Editing a nanobody against a divalent cation tolerance protein

The starting design was a nanobody that set its three binding loops, CDR1 to CDR3, against a largely helical patch of a divalent cation tolerance protein from Streptosporangiaceae. All structures and binding outcomes here were computed predictions, and none was measured in an experiment.

The target: MTTYLQVQTAVKGYRNGTKLAWSITGARLAACVRIVGPVQSVRWEEGRVRQVEEWQLLIQTTAEAFPALEAHITANHPYDTPEIIATPIVTGSAGYLSWIGRKTKRIDTSS

The starting nanobody: EVKLVESGGGLVQPGGSLRLSCAASGRTSATDIYGWYRQTPGKQRDLVAGITREGNTFYGDSVKGRFTISRDNTKNTVYLQMNSLKPEDTAVYYCAAIIIDDDRYRVYIYWGQGTQVTVSS

Numbering runs sequentially along each chain. Acidic binder residues formed salt bridges with the target's R15, K19 and K105, while hydrophobic side chains in CDR3 covered its Y14 and W22. Each mutant was compared with the best design so far, called the reference, which was initially the starting design.

The first edit was D102Y, in CDR3, where the aspartate had a salt bridge with target R15 and a hydrogen bond to its backbone. The predicted effect was strongly negative. The mutant could not be placed reliably, perhaps because a bulky, neutral ring could not reproduce those polar contacts.

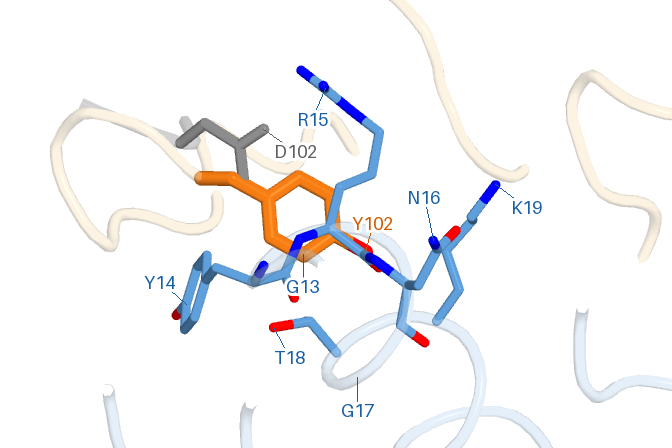
D102Y laid onto the earlier pose near target R15, with the old side chain gray, the new one orange and target residues blue. Here and below, any dashes link polar atoms that lie close in one sampled model; some don't hold up in repeat predictions, and the text doesn't count them.

I100H changed a CDR3 isoleucine that nestled among target Y14, R15, T18 and K19, with a backbone hydrogen bond to R15. This had a large negative predicted effect. No dependable pose emerged, and a polar ring may suit this snug site poorly.

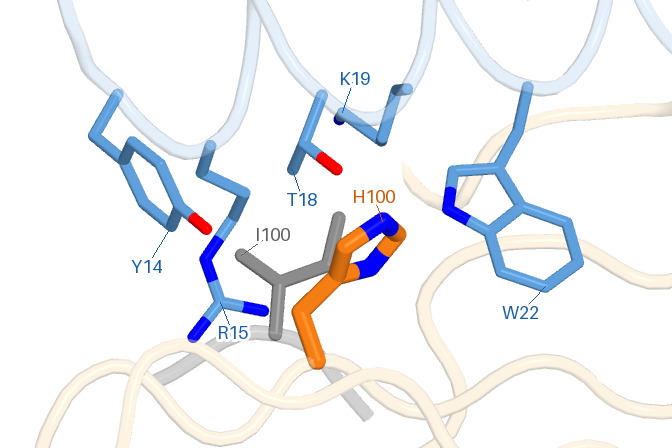
I100H among target Y14, R15, T18, K19 and W22.

I100L put leucine into that same cluster of target residues. Again the predicted effect was strongly negative, and the binding position was uncertain. Since leucine matches isoleucine in size and greasiness, the side chain's shape probably mattered.

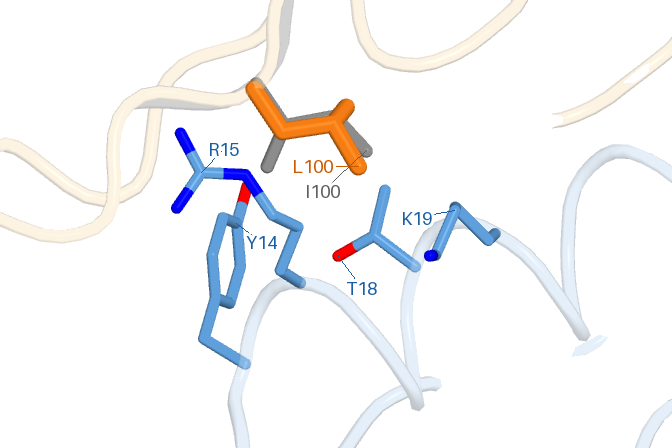
I100L beside target Y14, R15, T18 and K19.

In CDR1, I33V shortened a side chain that rested on target K19. The predicted effect was negative. With no trustworthy pose to inspect, reduced cover over the lysine's hydrocarbon stem is only a guess at the cause.

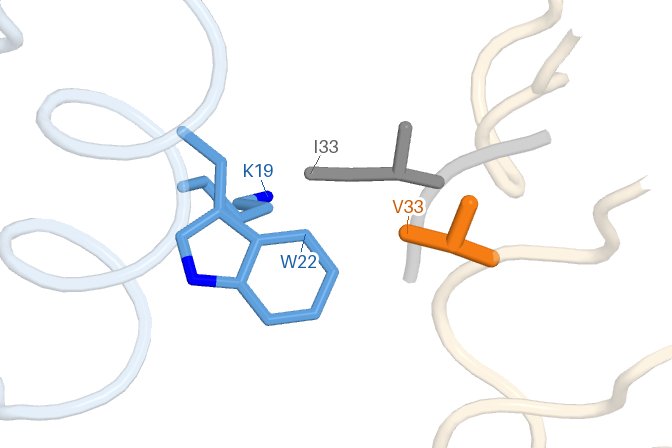
I33V near target K19 and W22.

Y105V replaced a CDR3 tyrosine that touched target Y14 and W55 and made a backbone hydrogen bond to Y14. The predicted effect was about neutral, and the edit was not kept. Valine retained only the packing against Y14, but binder D32 reached target K19 and binder D102 bonded to the Y14 backbone, possibly compensating.

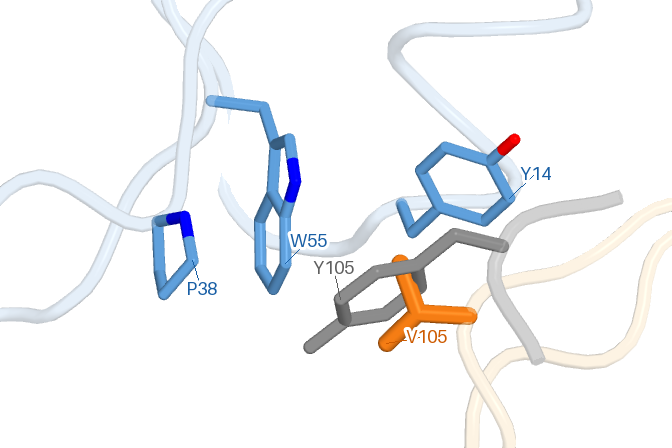
Y105V with target Y14, P38 and W55.

D102E lengthened the acid paired with target R15 by one carbon. The predicted effect was strongly positive, and this mutant became the reference. Glutamate gave up the salt bridge but lay against both Y14 and R15 of the target, hydrogen bonding to their backbones, while binder N56 settled against target N76. The extra reach likely let the carboxylate fit this stretch of backbone better.

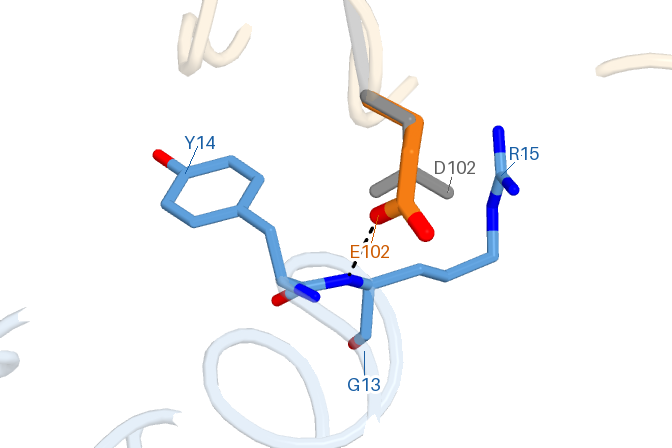
D102E beside target G13, Y14 and R15.

With E102 carried forward, E54T replaced a CDR2 glutamate that formed a salt bridge with target K19. The result was a large negative predicted effect. Threonine found no lasting partner, and packing was lost between binder N56 and target N76 and between binder E102 and target R15. The charge pair may have steadied the wider interface.

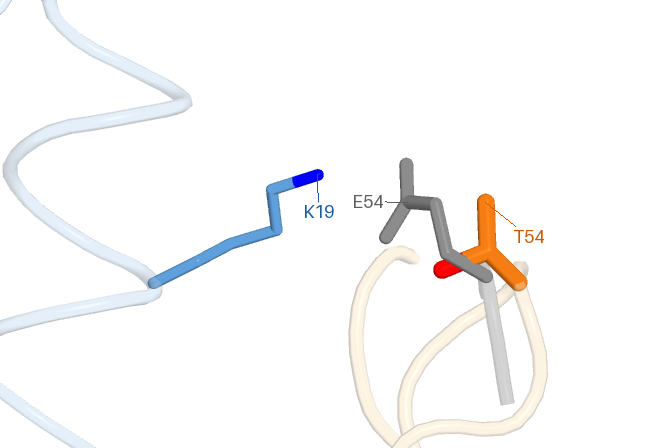
E54T near target K19.

I109E put an acid in place of a CDR3 isoleucine lying against target W22. The prediction was essentially unchanged, so the reference stayed. Glutamate still touched W22, and a new salt bridge from binder D46 to target R28 may have offset lost packing at binder N56 and I100.

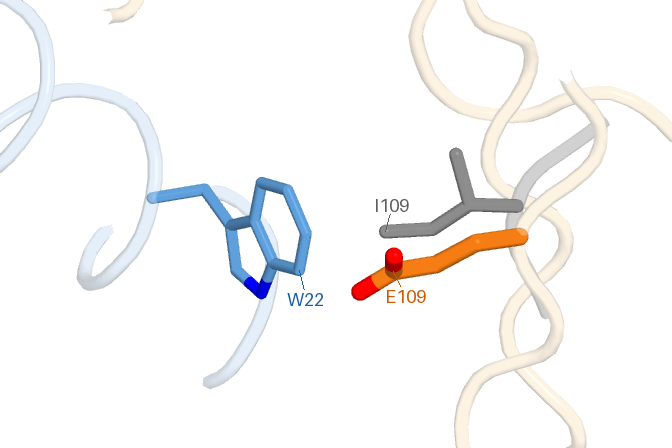
I109E next to target W22.

F58I exchanged a CDR2 ring that spanned target W22, S23 and G26 in the reference. Its predicted effect was strongly negative. Isoleucine reached only S23, and binder N56 let go of target N76, although binder D46 paired with target R28. A compact, branched side chain probably covered too little of the helix.

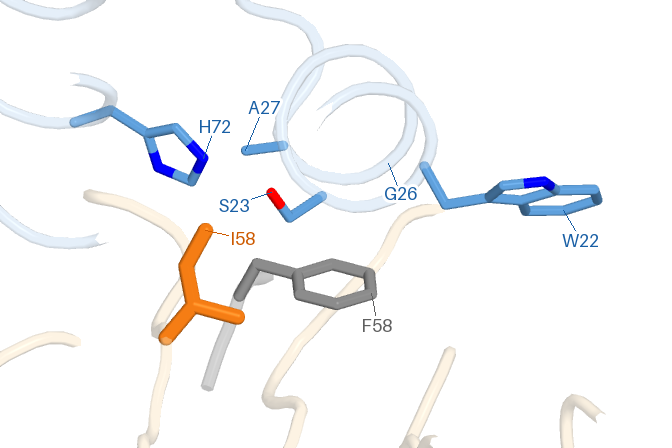
F58I facing target W22, S23 and G26.

F58L tried leucine where phenylalanine met the same helical surface. This too was strongly negative in the prediction. Leucine touched target S23, G26 and A27 but missed W22, as did binder I33, and binder N56 lost target N76. Contact with A27 apparently could not replace contact with the tryptophan.

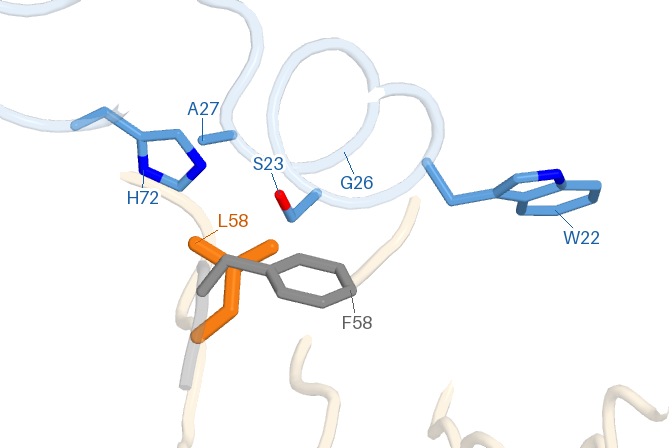
F58L with target W22, S23, G26 and A27.

I33F enlarged the CDR1 residue that sat against target K19 and W22 in the reference. A negative predicted effect followed. The ring kept both partners, and only the packing of binder N56 on target N76 disappeared, so the contacts did not clearly explain the result.

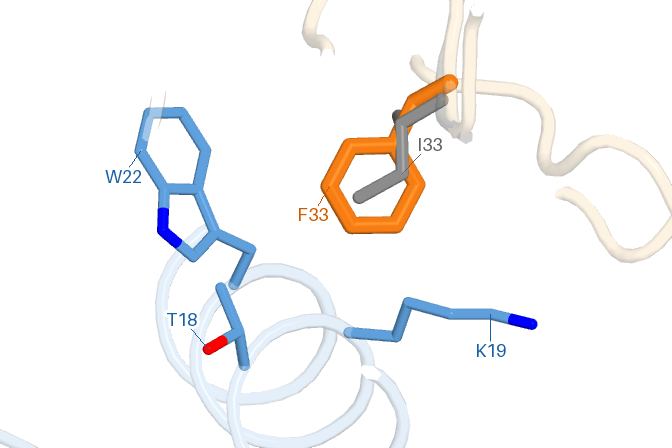
I33F near target T18, K19 and W22.

F58M substituted a flexible chain for the ring over target W22, S23 and G26. The predicted effect was large and negative. Methionine held S23 and G26 but not W22, and binder N56 no longer leaned on target N76. As with isoleucine and leucine, hydrophobicity without a broad aromatic face seemed insufficient.

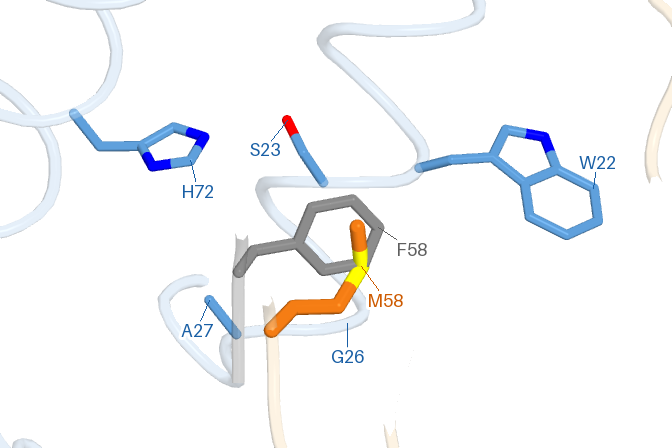
F58M alongside target W22, S23 and G26.

E102W swapped out the glutamate bonded to the backbone of target Y14 and R15. The predicted effect was strongly negative, with no reliable placement of the nanobody. Like tyrosine earlier, tryptophan probably brought too much bulk to a site suited to a carboxylate.

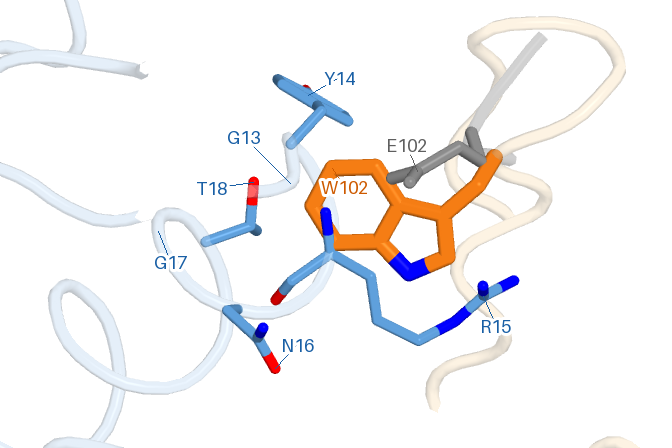
E102W laid onto the earlier pose near target Y14, R15 and N16.

S29D added a charge at a CDR1 position that had no consistent contact with the target. Its predicted effect was negative. Aspartate found no partner either, and although binder N56 lost its packing against target N76, the cause remained unclear.

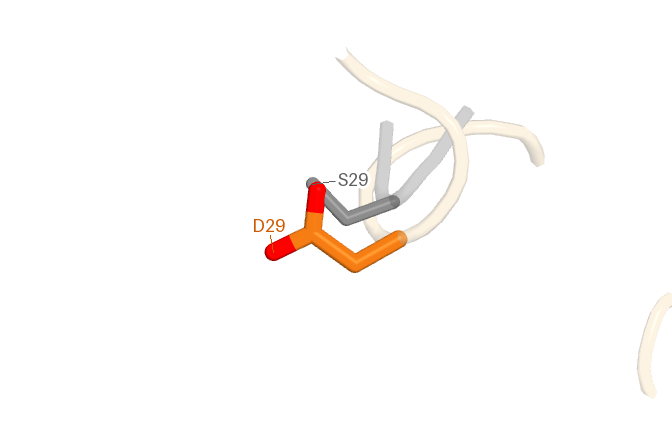
S29D, with no target residue close enough to draw.

I100T placed threonine where isoleucine touched target Y14, R15, T18 and K19. The prediction showed a large negative effect. Threonine kept only Y14 and R15 and lost the backbone hydrogen bond, while binder I33 left target W22. New contacts by binder D61, E102 and V107 did not make up the difference. Taken with histidine and leucine, this suggested a need for both isoleucine's branching and its nonpolar bulk.

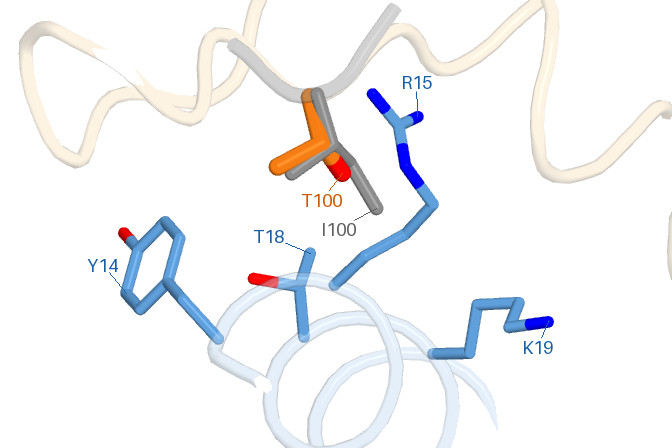
I100T among target Y14, R15, T18 and K19.

R53D reversed the charge of a CDR2 arginine that sat near target R15. The predicted effect was positive, and the edit joined E102 in a new reference. Aspartate formed a salt bridge with target K19, and binder E102 gained one with R15, though binder I100 slipped off K19. Trading repulsion for attraction was the likely benefit.

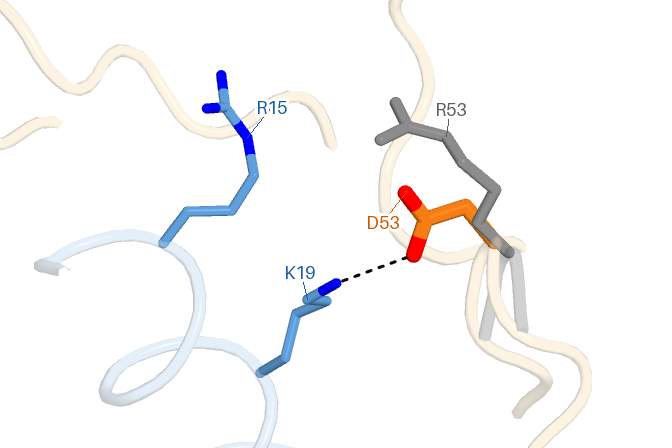
R53D with target R15 and K19.

D32F replaced a CDR1 aspartate that touched target R15 and K19 and made a salt bridge with R15. The predicted effect was strongly negative. Phenylalanine lay against target K19 and W22, and the nanobody shifted, picking up target R28 and P38 while binder I33, F58 and E102 each lost contacts. The acid had probably helped hold the loops in register.

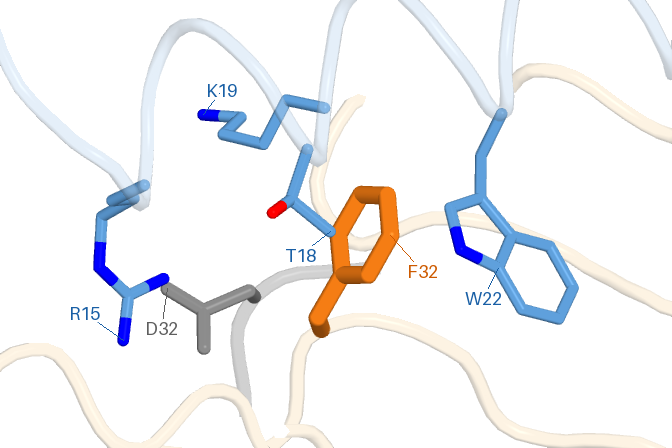
D32F near target R15, T18, K19 and W22.

F58L was then made with D53 present, again replacing the ring across target W22, S23 and G26. Its predicted effect remained strongly negative. Leucine once more traded W22 for A27, suggesting that better charge pairing nearby had not relieved the need for the ring.

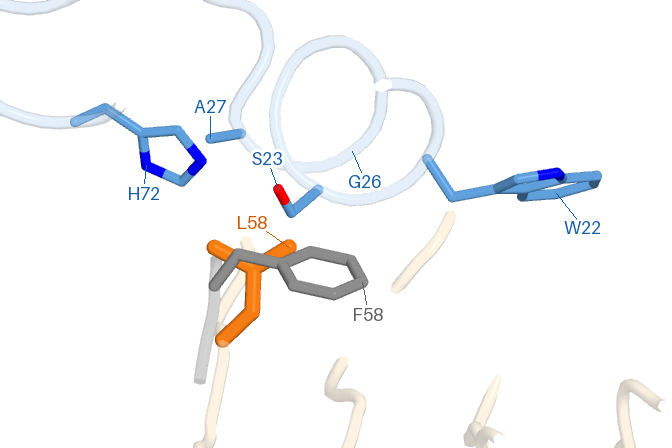
F58L in the D53 background, beside target W22, S23, G26 and A27.

The best design overall carried D102E and R53D. Their combined predicted effect relative to the start was strongly positive, and the interface was modelled with moderate confidence.

The final nanobody: EVKLVESGGGLVQPGGSLRLSCAASGRTSATDIYGWYRQTPGKQRDLVAGITDEGNTFYGDSVKGRFTISRDNTKNTVYLQMNSLKPEDTAVYYCAAIIIDEDRYRVYIYWGQGTQVTVSS

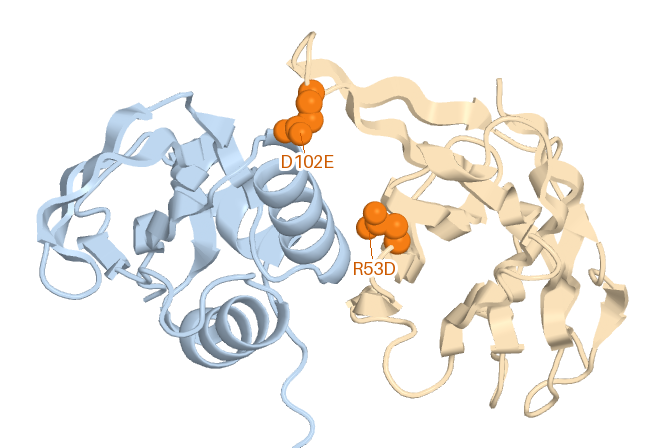
The final complex, with the target pale blue, the binder pale orange and the D102E and R53D side chains as orange spheres.

The predictions favored a binder that met the target's R15 and K19 with acids at positions 32, 53 and 54, and reached the backbone of target Y14 and R15 with glutamate at 102. They also favored closely fitted hydrophobic residues: isoleucine at binder positions 33 and 100, and phenylalanine at 58 against target W22. Binder positions 105 and 109 each tolerated the one substitution tried. The things to avoid, by these predictions, were a positive charge at 53, an acid at 29, large rings at 32 or 102, loss of the acid at 54, and even conservative swaps at 33, 58 and 100.